The target was the molybdopterin synthase sulfur carrier subunit from Myxococcales.

Target sequence: MTSTTDAPTTDPRDTASGGREVQVLYFAALREQVGRAEEQLTLPAGEVRVAELVRLLEAKHPQLRLDAVRVALNEEFADASAPVAPGDVVALIPPVSGG

Starting antibody Fv, numbered sequentially along each chain: VH: DVQLQESGPSLVKPSQTLSLTCSVTGDSITRGKSSWIRKFPGNRLEYMGYVLLRGLTEYNPSLKSRISITRDTSKNQYYLDLNSVTTEDTATYYCANRFLAYWGQGTLVTVSA VL: DIVLTQSPATLSVTPGNSVSLSCRASQSVLNNLHWYQQKSHESPRLLIKYASTRLSGIPSRFRGRGRGTRFRLSINSVETEDFGMYFCQQTNDANPTFGGGTKLEIK

Folding the sequences together gives this model.
């Protein structure tokens, strides 16, 4: 029938990603705060929620202020308890100023 | 698996609007930027722009006055409209998603009288 | 706009030899630099993202390095399937740009 135990990769050093990355997108003033439009972020082991992701980003970028920023995971706005998975696209949408 | 396919006219007259469709299967177009890229004769690649979220767009500044990228999530399709084309817009047009990890096969569009 | 300058424009190599392709950015792009391969009559293929992260399924002979303004793509022991165009791309600002490409051809 079918086998689920195919041979592993030959050299672990050549598997660059490890498979636990998310892509972070910065918009508006956030780009100026971090000096980039995007970033690949490696998730820690285990279950990660939006609240922990925010703490990780604030720790990595001390100038970054995310307290009023909305988080979208794969184009759906998510609250602090939402799970974050490897391969997710994390968009950080600051509030509209003025108006 | 993820597949993208461009469709639209292969010949467009100057001053007209070039309209292309990207049809996506095996993945949702909401899983990242829905991008258009073109390759000119001579192997020069140009990123044209993208649509994300509920219509967030960013366009190449050289195209901003005449480009529109939109999407229809119910059809899992997104679209390129490029107005007022000239012969300098002759290129192979690609759609791509997931930070350009997945590309369509490309469609050559010739702008000629 | 951030300009990416690739050199050399053409690189002739005998299969089995190793090569190194250069991409220089007009200003820092941090590690937001990516490498693509495009063979004749094919779509571009992403090889390396974020300067050094090889995508799944890309042979280990492809390695990227660099940060800031200077980046290199190395291909150890070039195989006949490796010939084609190679492009770098930056995504550090709102207007992503590509380099002009390096053509890798058989010597």
């Amino acid at each position: 029938m079918t086998s689920t135990t195919d041979a592993p990769t030959t050299d672990p050093r050549d598997t660059a990603s490890g498979g636990r990355e998310v892509q972070v997108l910065y918009f508006a003033a956030l780009r100026e705060q971090v000096g980039r439009a995007e970033e690949q972020l490696t998730l820690p082991a285990g279950e990660v929620r939006v609240a922990e992701l925010v703490r990780l980003l604030e720790a990595k970028h001390p100038q970054l202020r995310l307290d009023a920023v909305r988080v979208a995971l794969n184009e759906e706005f998510a609250d602090a308890s939402a799970p974050v998975a490897p391969g997710d696209v994390v968009a950080l949408i600051p509030p509209v100023s003025g108006g | 698996d993820v597949q993208l396919q461009e469709s639209g006219p292969s010949l467009v007259k100057p001053s007209q609007t070039l309209s292309l469709t990207c049809s996506v299967t095996g993945d949702s177009i909401t899983r990242g930027k829905s991008s258009w890229i073109r390759k000119f004769p001579g192997n020069r690649l140009e990123y044209m722009g993208y649509v994300l979220l509920r219509g967030l767009t960013e366009y190449n500044p050289s195209l901003k006055s005449r480009i529109s990228i939109t999407r229809d999530t119910s059809k899992n399709q997104y679209y390129l409209d490029l107005n007022s084309v000239t012969t300098e817009d002759t290129a192979t047009y690609y759609c791509a998603n997931r930070f350009l990890a997945y590309w369509g096969q490309g469609t050559l569009v010739t702008v000629s009288a | 706009d951030i300009v990416l300058t690739q050199s050399p424009a053409t690189l002739s190599v005998t299969p089995g030899n190793s090569v190194s392709l250069s991409c220089r950015a007009s200003q820092s792009v941090l590690n937001n630099l990516h490498w693509y391969q495009q063979k004749s009559h094919e779509s571009p293929r992403l090889l390396i993202k974020y300067a050094s992260t090889r995508l799944s399924g890309i042979p280990s002979r492809f390695r990227g390095r660099g940060r800031g303004t200077r980046f290199r793509l190395s291909i150890n022991s070039v195989e006949t399937e490796d010939f084609g165009m190679y492009f770098c791309q930056q995504t550090n600002d709102a207007n992503p740009t590509f380099g002009g490409g390096t053509k890798l051809e058989i010597k």

All structures and binding effects described here were computed, and none was measured.

The first trial made light-chain Tyr50→Gln. The tyrosine had hydrogen-bonded to target Gln23 and Glu38 and rested against Glu39 and Gln40. The variant was predicted to associate about as readily as the starting design, which remained the baseline. Glutamine kept only the target Gln40 contact, but the binder shifted and light-chain His34 bonded to target Glu38, perhaps compensating.

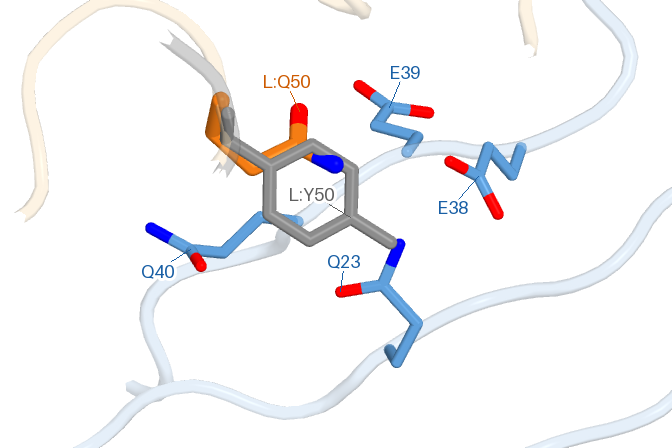
Light-chain Tyr50→Gln, with the old side chain gray, the new one orange, and target Gln23, Glu38, Glu39 and Gln40 blue. In every panel, a dashed line is a polar contact in that particular model; the text goes by what most predictions agree on, which may be fewer bonds.

Heavy-chain Arg54→Leu replaced an arginine that grazed target Phe77. The binder ended up with far worse predicted binding, and arginine stayed. Leucine brushed target Glu75 instead. Light-chain Asn92 gained a hydrogen bond to target Gly35, while light-chain Thr53 lost its bond to target Gln40. These modest changes did not explain so large a drop.

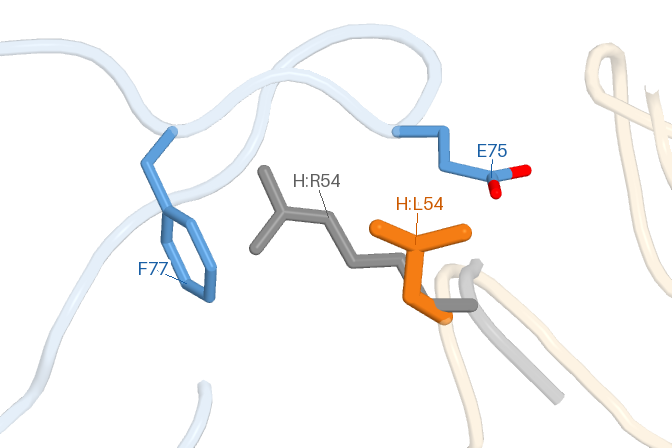
Heavy-chain Arg54→Leu with target Glu75 and Phe77.

The next trial combined heavy-chain Arg31→Ile/Leu53→His with light-chain Thr91→Asn/Ala94→Tyr. Leu53 had contacted target Glu75 and Ile93, and Thr91 had hydrogen-bonded to target Glu38; the other two touched the target only lightly. This sequence was predicted to bind far more loosely and was dropped. No reliable complex could be modelled, and no single substitution could be blamed.

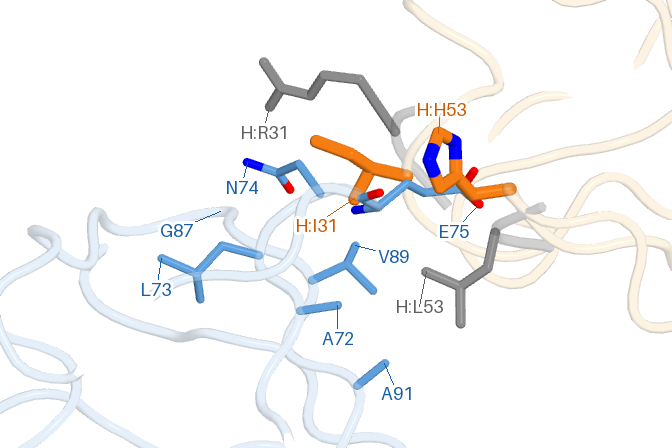
Heavy-chain Arg31→Ile/Leu53→His laid onto the baseline pose, with target Ala72, Leu73, Asn74, Glu75, Gly87, Val89 and Ala91.

Light-chain Asp93→Thr changed a residue in faint contact with target Ala37. In a word, the prediction was better, and the variant became the baseline. Threonine's contact was equally faint, but light-chain Asn32 and Asn92 gained hydrogen bonds to target Arg36 and the Gly35 backbone, respectively, while the bond to target Gln40 disappeared. The benefit was probably indirect, through the seating of neighbouring residues.

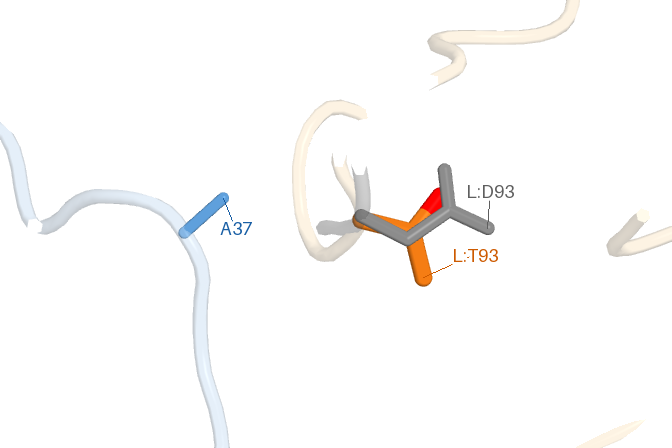
Light-chain Asp93→Thr beside target Ala37.

Light-chain Asn92→Tyr replaced a residue that lay against target Arg36 and bonded to the backbones of target Gly35 and Ala37. The variant was expected to associate about as readily as the baseline and was not kept. Tyrosine preserved these interactions in a shifted pose. The Ala37 bond joined backbone to backbone, which may explain the tolerance for another side chain.

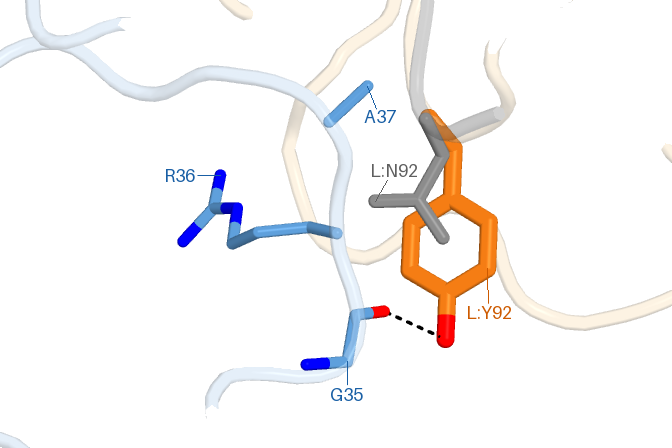
Light-chain Asn92→Tyr with target Gly35, Arg36 and Ala37.

Heavy-chain Arg54→Phe revisited the arginine at the edge of target Phe77. Predicted binding ended up about as before, so the baseline stood. The new ring packed against target Phe77, but the pose moved and light-chain Asn32 lost its bond to target Arg36, possibly cancelling the gain.

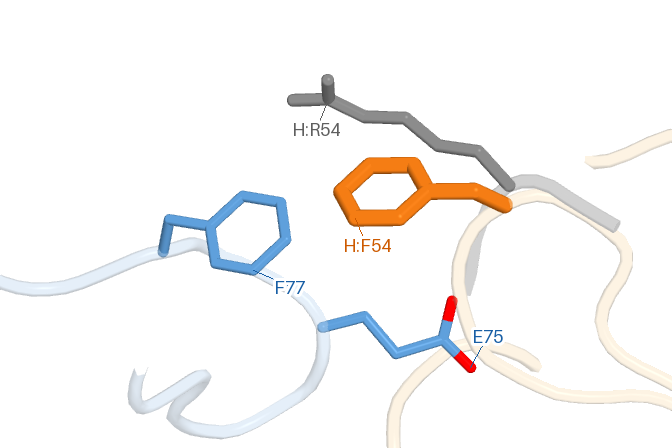
Heavy-chain Arg54→Phe near target Glu75 and Phe77.

Heavy-chain Ile29→Leu/Phe99→Pro/Leu100→Asp came together with light-chain Leu30→Gly. Phe99 had covered target Gln23, Leu25 and Val89, and Leu30 had leaned on target Arg36. Ile29 had skimmed target Glu75, while Leu100 had no lasting contact. The sequence bound more loosely in the prediction and was discarded. None of the new residues held a steady contact, and hydrogen bonds to target Arg36 vanished. Lost packing was a plausible cause, though the substitutions were not separated.

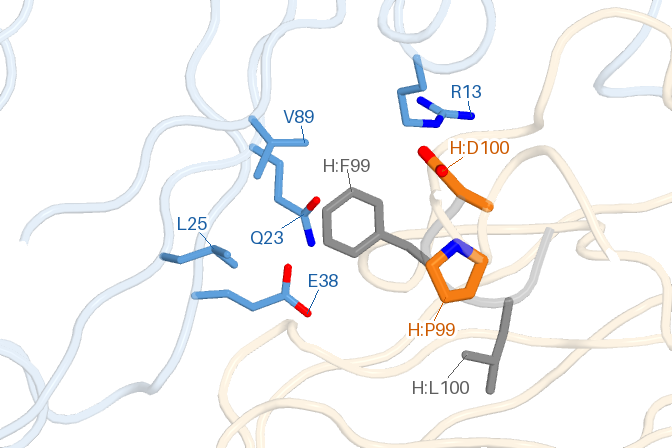
Heavy-chain Phe99→Pro/Leu100→Asp with target Arg13, Gln23, Leu25, Glu38 and Val89.

Light-chain Thr91→Arg replaced a hydrogen-bond partner of target Glu38. The predicted effect was, in short, neutral, and threonine stayed. The arginine and heavy-chain Lys33 both formed salt bridges with that glutamate. However, the binder shifted and light-chain Asn31 and Asn32 let go of target Arg36, which may have offset the charge pairing.

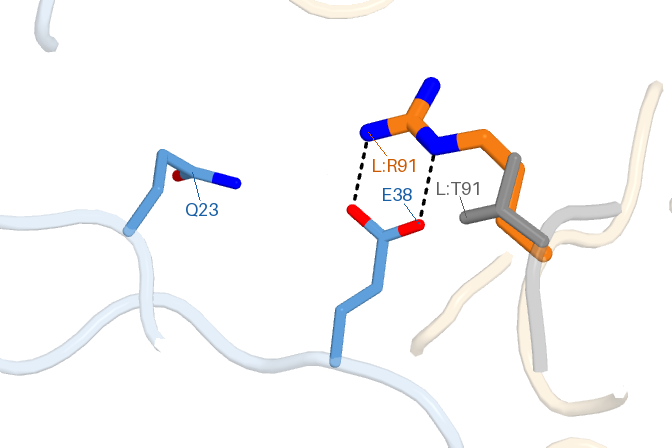
Light-chain Thr91→Arg with target Gln23 and Glu38.

Another trial joined heavy-chain Leu52→Tyr/Arg98→Tyr to light-chain Asn31→Asp/Thr93→Asp. Leu52 had rested on target Phe27 and Glu75, and Asn31 had hydrogen-bonded to target Arg36. Arg98 and Thr93 had only brushed target Arg13 and Ala37, respectively. The variant was predicted to associate more readily and became the baseline, undoing the earlier substitution at light-chain position 93.

In the shifted pose, heavy-chain Tyr52 spread across target Leu25, Phe27, Glu75 and Ala91. Target Arg13 lay against heavy-chain Tyr98 and Tyr102 and paired with heavy-chain Asp27. Salt bridges also linked light-chain Asp31 to target Arg36 and heavy-chain Lys33 to target Glu38, while light-chain Asp93 remained peripheral. Broader aromatic packing and better charge matching around the target arginines probably helped, but no substitution could be credited alone.

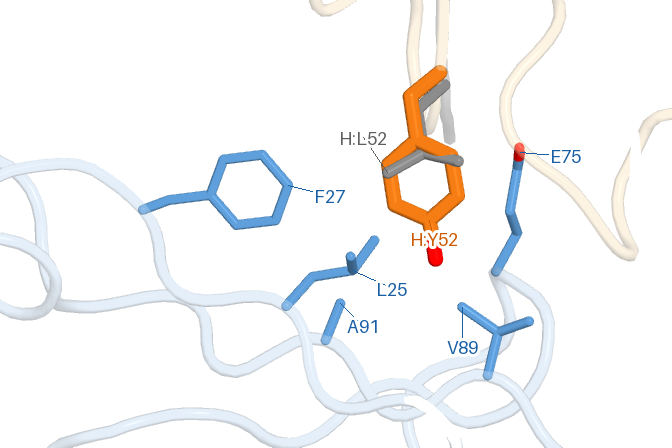
Heavy-chain Leu52→Tyr with target Leu25, Phe27, Glu75, Val89 and Ala91.

Light-chain Asn92→Trp again replaced the asparagine lying along target Gly35, Arg36 and Ala37. Modelled binding ended up far worse, and the substitution was rejected. Tryptophan touched only target Gly35, without the backbone bonds. Heavy-chain Lys33 and Leu53 also lost their links to target Glu38 and Glu75, a salt bridge and a hydrogen bond respectively. The indole was probably too bulky for a space that had accepted tyrosine.

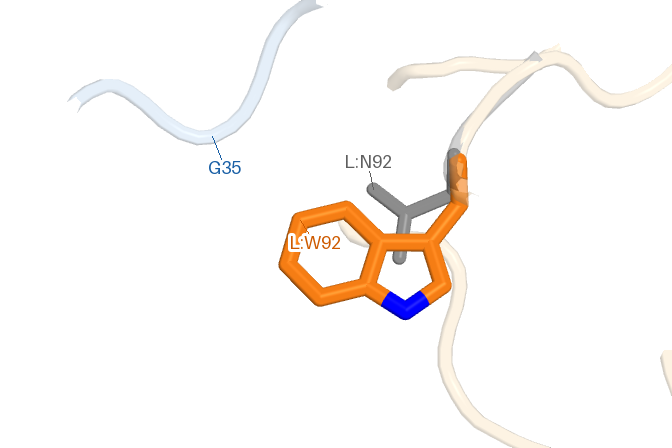
Light-chain Asn92→Trp beside target Gly35, with the old binder laid onto the new pose.

Heavy-chain Arg54→Phe was then tried on the current baseline, where the arginine already rested against target Phe77. The sequence was predicted to bind more tightly and became the baseline. Phenylalanine packed against target Glu75 and Phe77, and its backbone bonded to Glu75. Heavy-chain Leu53 took over target Phe27 and Ala91 from heavy-chain Tyr52. Since this substitution had been neutral earlier, its benefit apparently depended on the intervening changes.

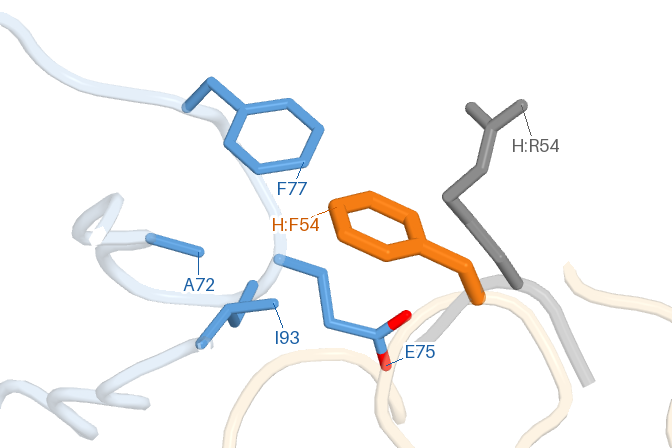
Heavy-chain Arg54→Phe with target Ala72, Glu75, Phe77 and Ile93.

Heavy-chain Tyr50→Glu removed a ring that just reached target Phe27 and Arg31. One word summed up the prediction: worse. Glutamate made no persistent contact, and tyrosine was retained. Placing a charge near a hydrophobic patch may have been costly, although the contacts did not settle this.

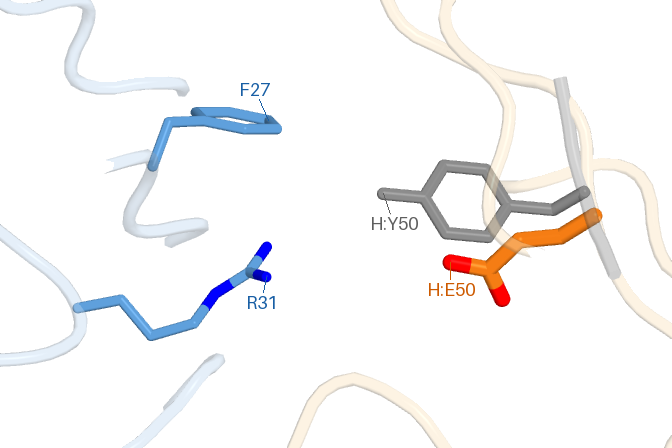
Heavy-chain Tyr50→Glu near target Phe27 and Arg31.

Light-chain Asn92→Gly removed the side chain next to target Gly35 and Arg36. The variant was computed to associate about as readily as the baseline, which stayed in place. Glycine kept only the backbone bond to target Ala37. Asparagine and tyrosine also made that bond and tryptophan did not, suggesting that it mattered more than the side-chain contacts.

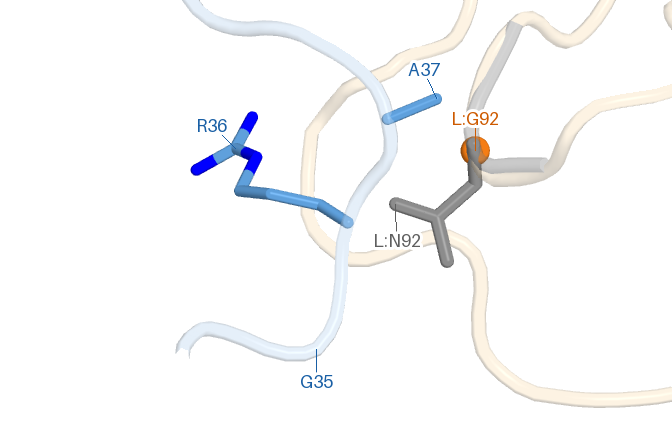
Light-chain Asn92→Gly with target Gly35, Arg36 and Ala37.

Light-chain Ser56→Met changed a residue that touched target Asp14 and shared a backbone hydrogen bond with it. Predicted binding ended up much the same, and serine stayed. Methionine kept both interactions and also reached target Thr10 and Thr15. Packing a flexible side chain against this polar loop seemingly added little.

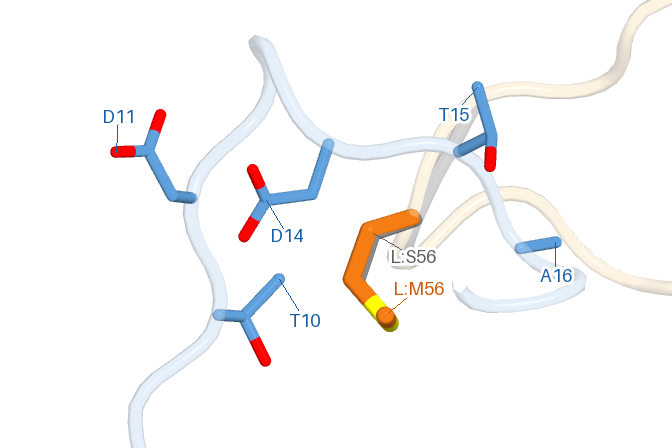
Light-chain Ser56→Met with target Thr10, Asp11, Asp14, Thr15 and Ala16.

Heavy-chain Phe54→Met/Tyr98→Gln/Phe99→Ile was paired with light-chain Thr53→Ser. The rings had covered, in order, target Glu75 and Phe77; Arg13; and Gln23, Leu25 and Val89. The threonine had contacted target Thr15 and Gln40. The sequence was expected to bind more loosely and was set aside. Of those target residues, methionine retained Phe77, isoleucine Gln23 and serine Gln40, while glutamine scarcely reached Arg13. Lost aromatic surface was a likely cause, though each substitution's share was unknown.

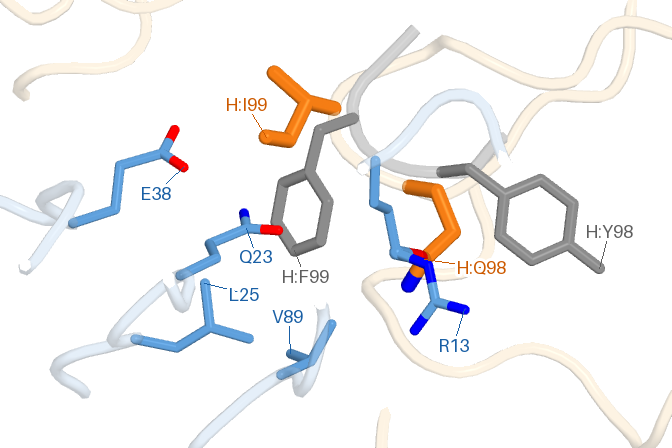
Heavy-chain Tyr98→Gln/Phe99→Ile with target Arg13, Gln23, Leu25, Glu38 and Val89.

The best design carried heavy-chain Leu52→Tyr/Arg54→Phe/Arg98→Tyr and light-chain Asn31→Asp. It was predicted to bind far better than the start, with a confidently modelled interface.

Final sequence: VH: DVQLQESGPSLVKPSQTLSLTCSVTGDSITRGKSSWIRKFPGNRLEYMGYVYLFGLTEYNPSLKSRISITRDTSKNQYYLDLNSVTTEDTATYYCANYFLAYWGQGTLVTVSA VL: DIVLTQSPATLSVTPGNSVSLSCRASQSVLDNLHWYQQKSHESPRLLIKYASTRLSGIPSRFRGRGRGTRFRLSINSVETEDFGMYFCQQTNDANPTFGGGTKLEIK

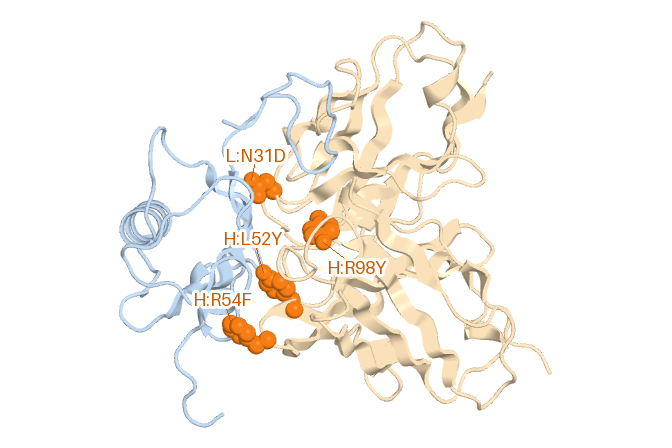
The final complex, with the target pale blue, the binder pale orange and the substituted side chains as orange spheres.

Overall, the predictions favored aromatic or hydrophobic side chains at heavy-chain positions 52, 53, 54 and 99, covering target Leu25, Phe27, Phe77, Val89, Ala91 and Ile93. Around that patch, the favored design matched charges: heavy-chain Asp27 and the Tyr98 ring met target Arg13, and light-chain Asp31 met target Arg36. Heavy-chain Lys33, Glu58 and Arg71 paired with target Glu38, Arg31 and Glu75, respectively, though these binder positions were never varied. Light-chain position 92 appeared mainly to need a residue that preserved its backbone bond to target Ala37.

The predictions disfavored tryptophan at light-chain position 92, leucine at heavy-chain position 54, glutamate at heavy-chain position 50, and combinations that stripped rings from the heavy-chain loops. Extra contact with target Thr10 and Thr15, or added charge pairing with target Glu38, brought no clear predicted gain alone.